The target is TusA, a small bacterial sulfurtransferase. The site was a mostly helical surface, mixing hydrophobic and charged side chains, with a strand alongside.

Target sequence: MRSRHGLSMRPEPADGSGTETVLDLRGLACPQPVLRAKRALRTVPAGTVLVLECTDPLTVIDIPHFARQTGHRLLGQAESDGLYVFRLMKRH

Starting nanobody: EVQLVESGGGLVQPGRSLTLSCAASGFTISSFNVGWYRQAPGKQRELVAAIVSGNPGYADSVKGRFTISRDNAKNSIYLQMNSLRPEDTALYYCAAVWWENPNLEYWGQGTQVTVSS

In silico complex, binder last:
Amino acid sequence: MRSRHGLSMRPEPADGSGTETVLDLRGLACPQPVLRAKRALRTVPAGTVLVLECTDPLTVIDIPHFARQTGHRLLGQAESDGLYVFRLMKRH
Amino acid sequence: EVQLVESGGGLVQPGRSLTLSCAASGFTISSFNVGWYRQAPGKQRELVAAIVSGNPGYADSVKGRFTISRDNAKNSIYLQMNSLRPEDTALYYCAAVWWENPNLEYWGQGTQVTVSS
Repeated sequence: MRSRHGLSMRPEPADGSGTETVLDLRGLACPQPVLRAKRALRTVPAGTVLVLECTDPLTVIDIPHFARQTGHRLLGQAESDGLYVFRLMKRH
Repeated sequence: EVQLVESGGGLVQPGRSLTLSCAASGFTISSFNVGWYRQAPGKQRELVAAIVSGNPGYADSVKGRFTISRDNAKNSIYLQMNSLRPEDTALYYCAAVWWENPNLEYWGQGTQVTVSS
């Protein structure tokens, strides 16, 4: 039940059909998670999904804002016990 | 219609205090994660304070000086800014982000804070 290829917000991540790179950003305070994500985005090809593992609650606002400002796509986010995970796809 | 409207900015001397207000209309602010951004001339916009899942958080540059709060009955959020410094001079924006769909975000137009001797 979904559109694909940048047209839909799928509730489930791809099962390995795309490239995922995990960044461990736990313990970093804003703005560091965004700065680290920005640096990593320069080193990966378009279509790569960065999985950002954060603990600073400010990331719940700062990461989506960064994605919107840069034109990259925030595919989803989750929170559990103070861990905030963002799936950010580099756009071409 | 959805709006966020900031107020309370102005010109103040270093060491003084200001309270910024942000009134929301067209949606219930308690259902959103909320925060304050600022942008100084020549600088990138930076998040300074937020309430996420009811818990306030602060950037290191303002910890101990700024306090974010929310009044759900008035559908508003506030930023109490104490011990103001010239480097706090910026345009301050209120923002609200929906947890279920973080691409849904609302922004105010900003209120200017100028700290100058």

All structures and binding effects here were computed from modelled interfaces, not measured. Numbering runs sequentially along each chain rather than following an antibody scheme.

At the start, the nanobody's Asn33, Tyr37, Leu47 and Val97 surrounded target Ile61. Its CDR2 lay against target Pro57, Leu58 and Val60, while CDR3 reached the strand and formed a salt bridge to target Arg68. Each candidate was built from, and compared with, the best design so far, called the parent sequence.

The first candidate combined Val34 to Ile in CDR1 with Val97 to Leu in CDR3 and ranked level with the parent sequence, which stayed. Ile34 lost valine's faint contact with target Ile61, and Leu97 only grazed that residue where valine had packed against it. The pose shifted: binder Tyr37 lost its contacts, while binder Val52 and Asp60 reached target Ile61 and Ala29 respectively, perhaps compensating.

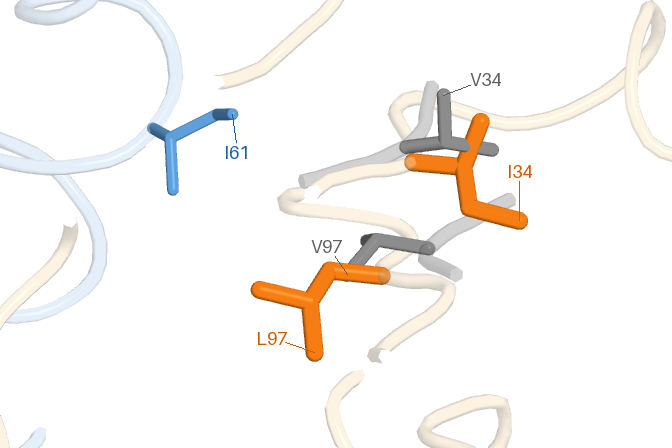
Val34 to Ile and Val97 to Leu near target Ile61, the old binder overlaid on the new pose, with old side chains gray, new ones orange and target residues blue. Only one of the repeated predictions is pictured each time, with dashes for its possible hydrogen bonds; the text counts only contacts that most of the models share.

Asn33 to Arg with Gly35 to Phe, both in CDR1, was predicted to destabilize the complex. Asn33 had rested on target Val60 and Ile61, with Gly35 just within reach of Ile61. No reliable pose emerged, so crowding by the larger side chains is only an inference.

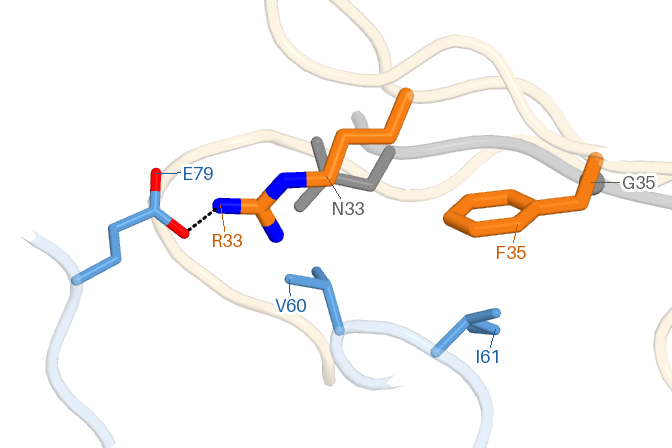
Asn33 to Arg and Gly35 to Phe, with target Val60, Ile61 and Glu79.

In CDR2, Val52 to Gly plus Gly57 to Asn came out behind in the prediction. Val52 had covered target Pro57 and Val60, and Gly57 had skimmed target Leu58. Removing valine's hydrophobic surface may have mattered, but the candidate's placement was uncertain and neither replacement was tested alone.

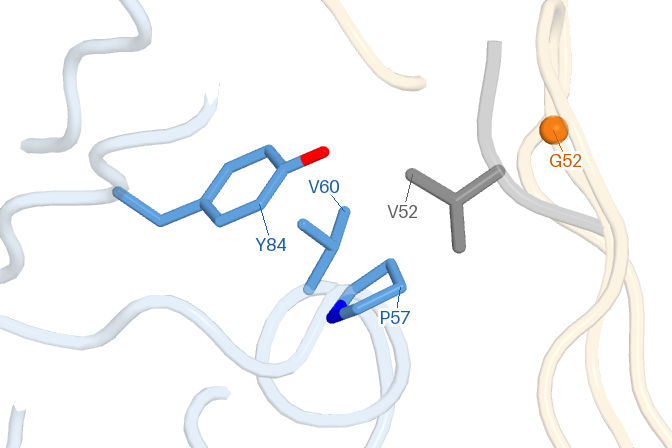
Val52 to Gly, overlaid on the earlier pose, with target Pro57, Val60 and Tyr84.

Tyr58 to Phe in CDR2, together with Trp99 to Lys in CDR3, was predicted to stabilize the complex, and both were carried forward. Binder position 58 only brushed target Leu58 either way. Trp99 had contacted target Val60, Gln77, Ala78 and Glu79, with a backbone hydrogen bond to Gln77, whereas Lys99 found no lasting partner. Meanwhile, binder Asn103 gained a hydrogen bond to the backbone of target Leu74. The loop may have settled better, though the contacts do not fully explain the gain.

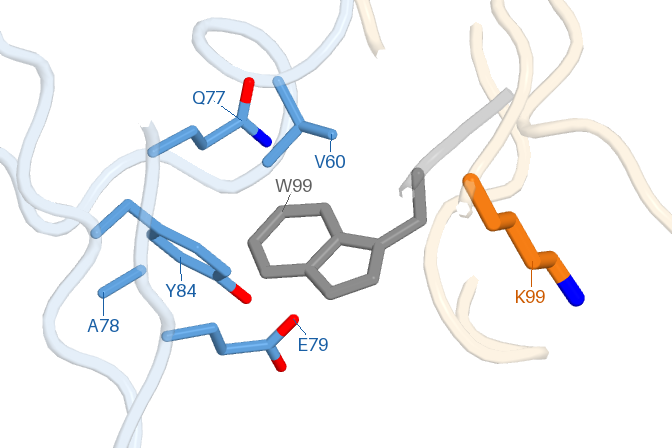
Trp99 to Lys, with target Val60, Gln77, Ala78, Glu79 and Tyr84.

Ala50 to Arg in CDR2 gave a large predicted loss. Alanine had sat lightly against target Leu58 and Ile61, and the arginine candidate could not be placed with confidence. A long, charged side chain probably fitted poorly beside that hydrophobic pair.

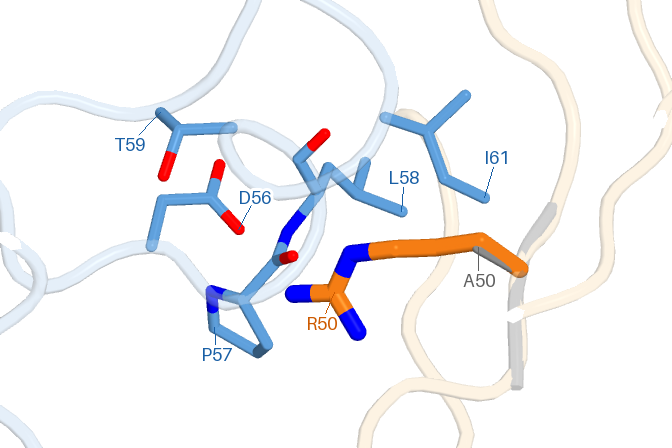
Ala50 to Arg, overlaid on the earlier pose, with target Pro57, Leu58 and Ile61.

Glu105 to Tyr in CDR3 left the ranking essentially unchanged and was not kept. Glutamate had made a salt bridge to target Arg68 and a hydrogen bond to target His65. Tyrosine still lay against Arg68 and hydrogen-bonded to it, while binder Tyr93 bonded to His65 and binder Val52 met target Ile61. These contacts may have offset the missing charge pair.

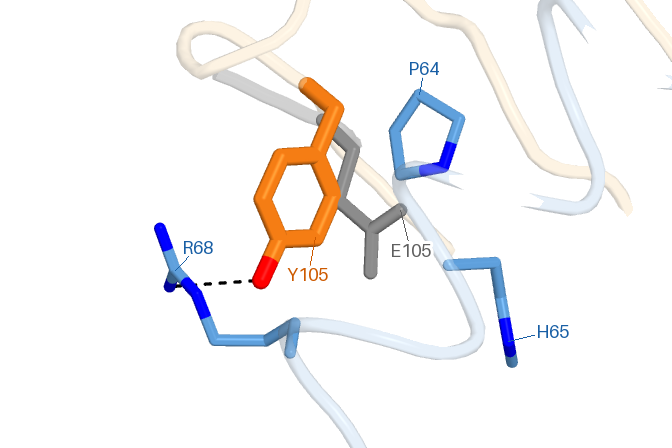
Glu105 to Tyr, with target Pro64, His65 and Arg68.

Phe58 to Trp in CDR2 was expected to hurt binding. Both rings made only glancing contact with target Leu58, but binder Asn103 lost its bond to the target Leu74 backbone, suggesting an indirect cost.

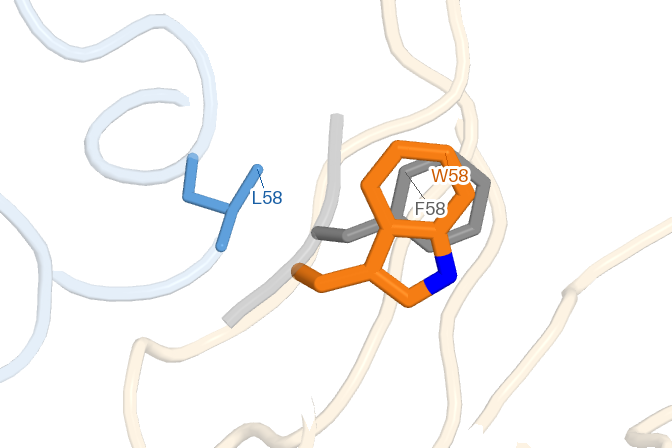
Phe58 to Trp, beside target Leu58.

Asn33 to Val in CDR1 ranked lower. Asparagine had packed against target Val60, and valine yielded no dependable pose. A hydrophobic neighbour makes valine look reasonable, but its branched shape or lack of a polar amide may have suited the loop less well.

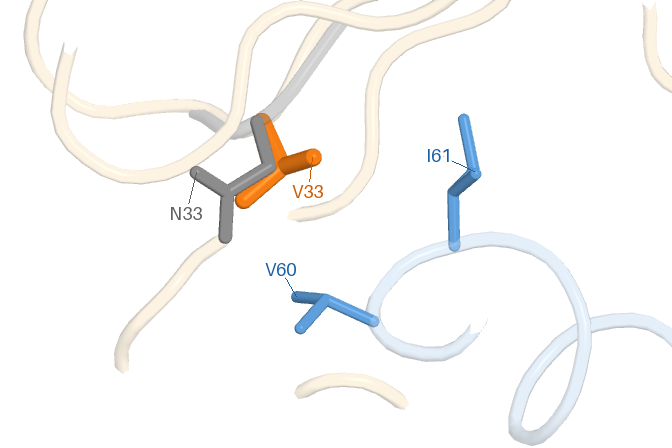
Asn33 to Val, with target Val60 and Ile61.

Changing Asn103 to Ile in CDR3 was predicted to destabilize the complex. The hydrogen bond to the target Leu74 backbone gave way to a marginal contact with target Arg68. Binder Pro102 also left Leu74, and binder Asn33 left target Val60. Isoleucine's side chain cannot hydrogen-bond, which plausibly explains the loss.

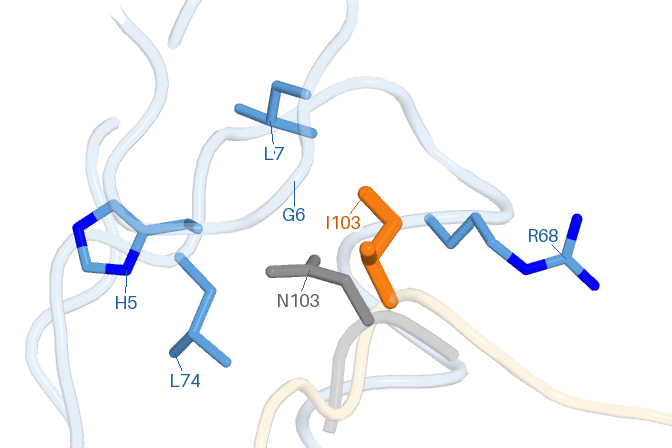
Asn103 to Ile, with target His5, Gly6, Leu7, Arg68 and Leu74.

Val97 to Ile in CDR3 came out about even in the prediction, so valine stayed. Isoleucine kept the contact with target Ile61 and extended to target Pro64. There appeared to be room for another carbon, but little reward for it.

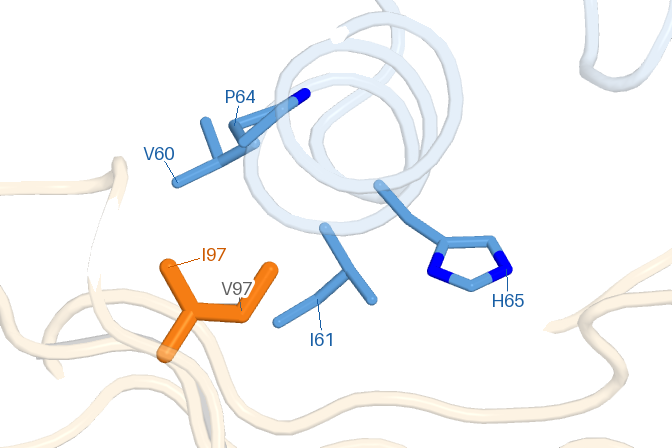
Val97 to Ile, with target Val60, Ile61, Pro64 and His65.

Pairing Gly35 to Tyr in CDR1 with Val97 to Ala in CDR3 was expected to hurt badly. Both original residues had faced target Ile61, valine making the fuller contact, and no trustworthy pose remained. Added bulk at 35, lost packing at 97, or both could have been responsible.

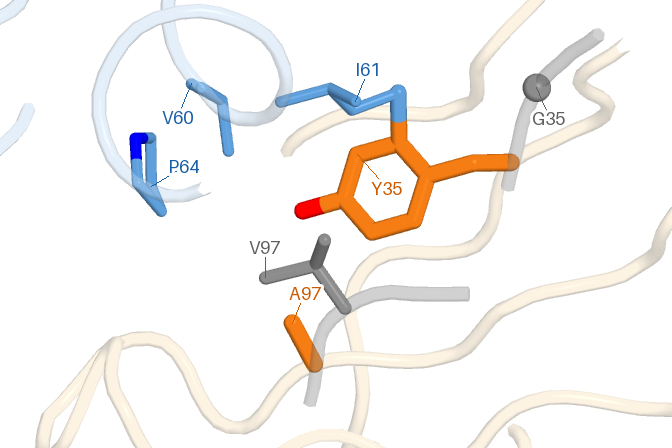
Gly35 to Tyr and Val97 to Ala, with target Val60, Ile61 and Pro64.

Gly57 to Gln in CDR2 brought a predicted gain and entered the parent sequence. Where glycine had scarcely reached target Leu58, glutamine lay against both target Pro57 and Leu58, and binder Val97 also picked up target Pro64. Glutamine's methylene groups probably covered hydrophobic surface that glycine had left open.

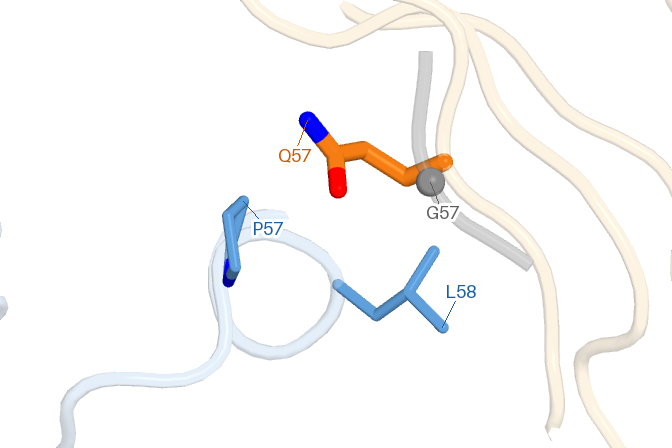
Gly57 to Gln, with target Pro57 and Leu58.

Ser53 to Asn with Gln57 to His, both in CDR2, ranked higher and became the parent sequence. Serine had hardly touched target Glu79, whereas the longer asparagine hydrogen-bonded to it, an amide being a natural donor to a carboxylate. Histidine retained glutamine's contacts with target Pro57 and Leu58. Either the new bond or the ring's fit could have contributed.

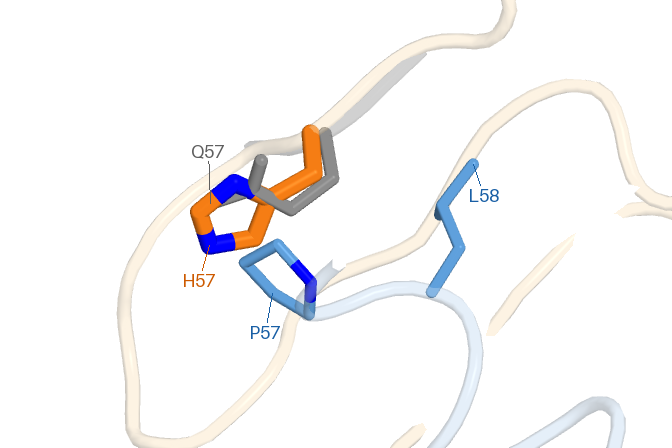
Gln57 to His, with target Pro57 and Leu58.

Ala59 to Tyr in CDR2 plus Asn103 to Tyr in CDR3 came out far behind in the prediction. Ala59 had grazed target Leu58, while Tyr59 reached target Cys30 and Pro31. Tyr103 packed against target Leu74 and made a backbone hydrogen bond with target Arg68, but asparagine's bond to the Leu74 backbone was gone. That loss may have contributed, though the contacts leave the size of the drop unexplained.

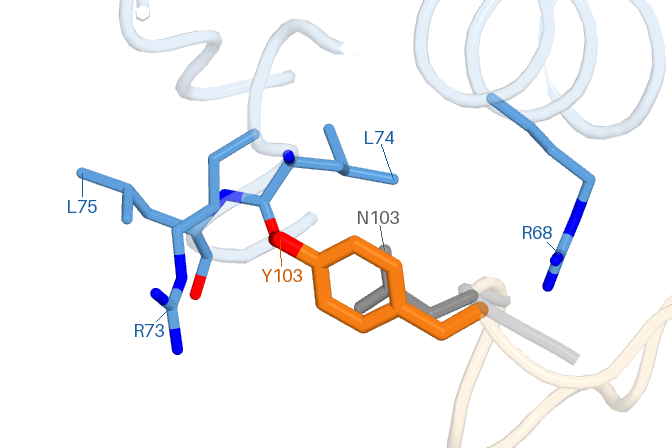
Asn103 to Tyr, with target Arg68, Arg73, Leu74 and Leu75.

Within CDR3, Val97 to Leu and Pro102 to Ala together produced a predicted loss. Leu97 preserved the contacts with target Ile61 and Pro64, while Ala102 kept Pro64 but lost target Gln77. Binder Asn103 also lost its bond to target Leu74, and binder Asn33 its contact with target Val60. Proline's rigidity may have been holding the loop in place, although its replacement was never isolated.

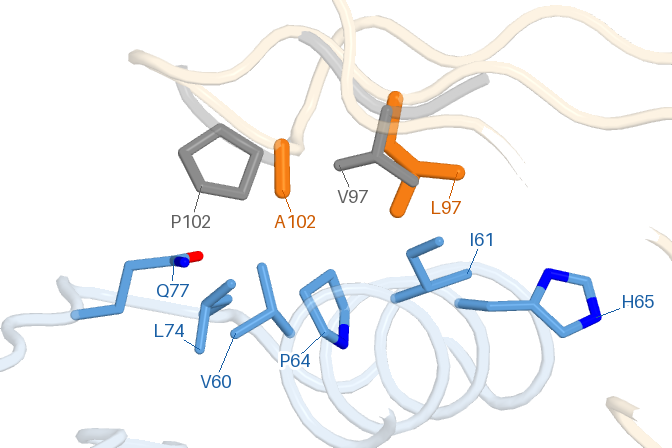
Val97 to Leu and Pro102 to Ala, with target Ile61, Pro64, Leu74 and Gln77.

Gly35 to Leu in CDR1 with Glu105 to Phe in CDR3 was predicted to destabilize the complex severely. Gly35 had bordered target Ile61, and Glu105 had bonded to target His65 and Arg68. The new pose was too uncertain to interpret, but leucine may have crowded Ile61, and phenylalanine cannot reproduce glutamate's polar bonds.

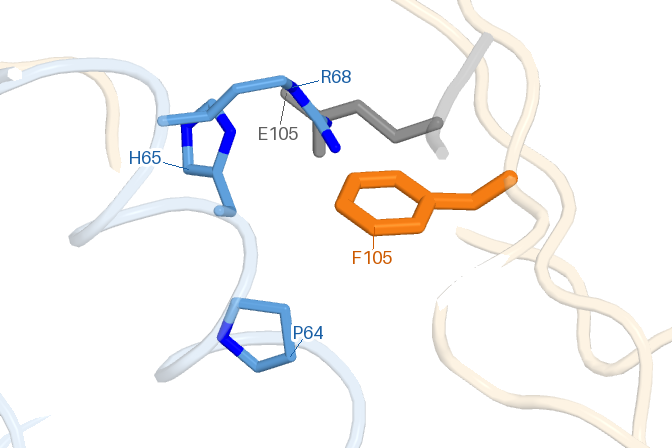
Glu105 to Phe, with target Pro64, His65 and Arg68.

Val97 to Phe in CDR3 ranked lower. The ring stayed on target Ile61 but exchanged target Pro64 for His65. Gains elsewhere included a hydrogen bond from binder Gln44 to target Lys38, yet binder Asn33, Asn53 and Pro102 lost target Val60, Glu79 and Gln77 respectively. The bulky ring probably nudged the interface out of register.

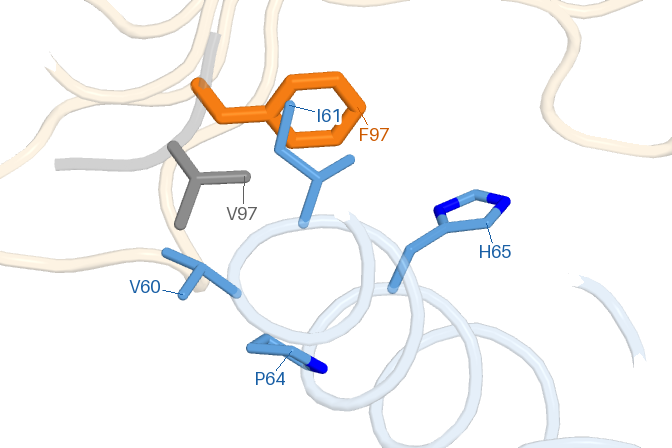
Val97 to Phe, with target Val60, Ile61, Pro64 and His65.

The best design overall carried Ser53 to Asn, Gly57 to His (by way of Gln), Tyr58 to Phe and Trp99 to Lys. It ranked far above the start, with a confidently predicted interface.

Final sequence: EVQLVESGGGLVQPGRSLTLSCAASGFTISSFNVGWYRQAPGKQRELVAAIVNGNPHFADSVKGRFTISRDNAKNSIYLQMNSLRPEDTALYYCAAVWKENPNLEYWGQGTQVTVSS

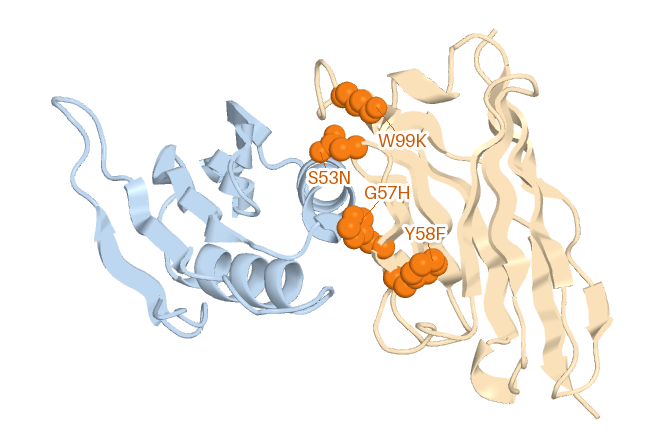
The final complex, with the target pale blue, the binder pale orange and side chains that differ from the start as orange spheres.

For this target, the predictions favor a snug core around target Leu58, Val60, Ile61 and Pro64, supplied by binder Asn33, Leu47, Val52 and a medium aliphatic residue, Val or Ile, at 97. The framework aromatics Tyr37 and Trp107, never varied, cover target His65, with Tyr37 also bonding to target Asp62. Around that core, the predictions favor His or Gln at binder 57 against target Pro57 and Leu58, and well-placed polar partners: Asn53 for target Glu79, Asn103 for the target Leu74 backbone, and Glu or Tyr at 105 for target Arg68.

On the binder, they argue against Arg at 50, Val at 33, Trp at 58, Phe at 97 and giving up the amide at 103. Keeping Gly35, Val52 and Pro102 also looks prudent, though that evidence comes only from paired replacements.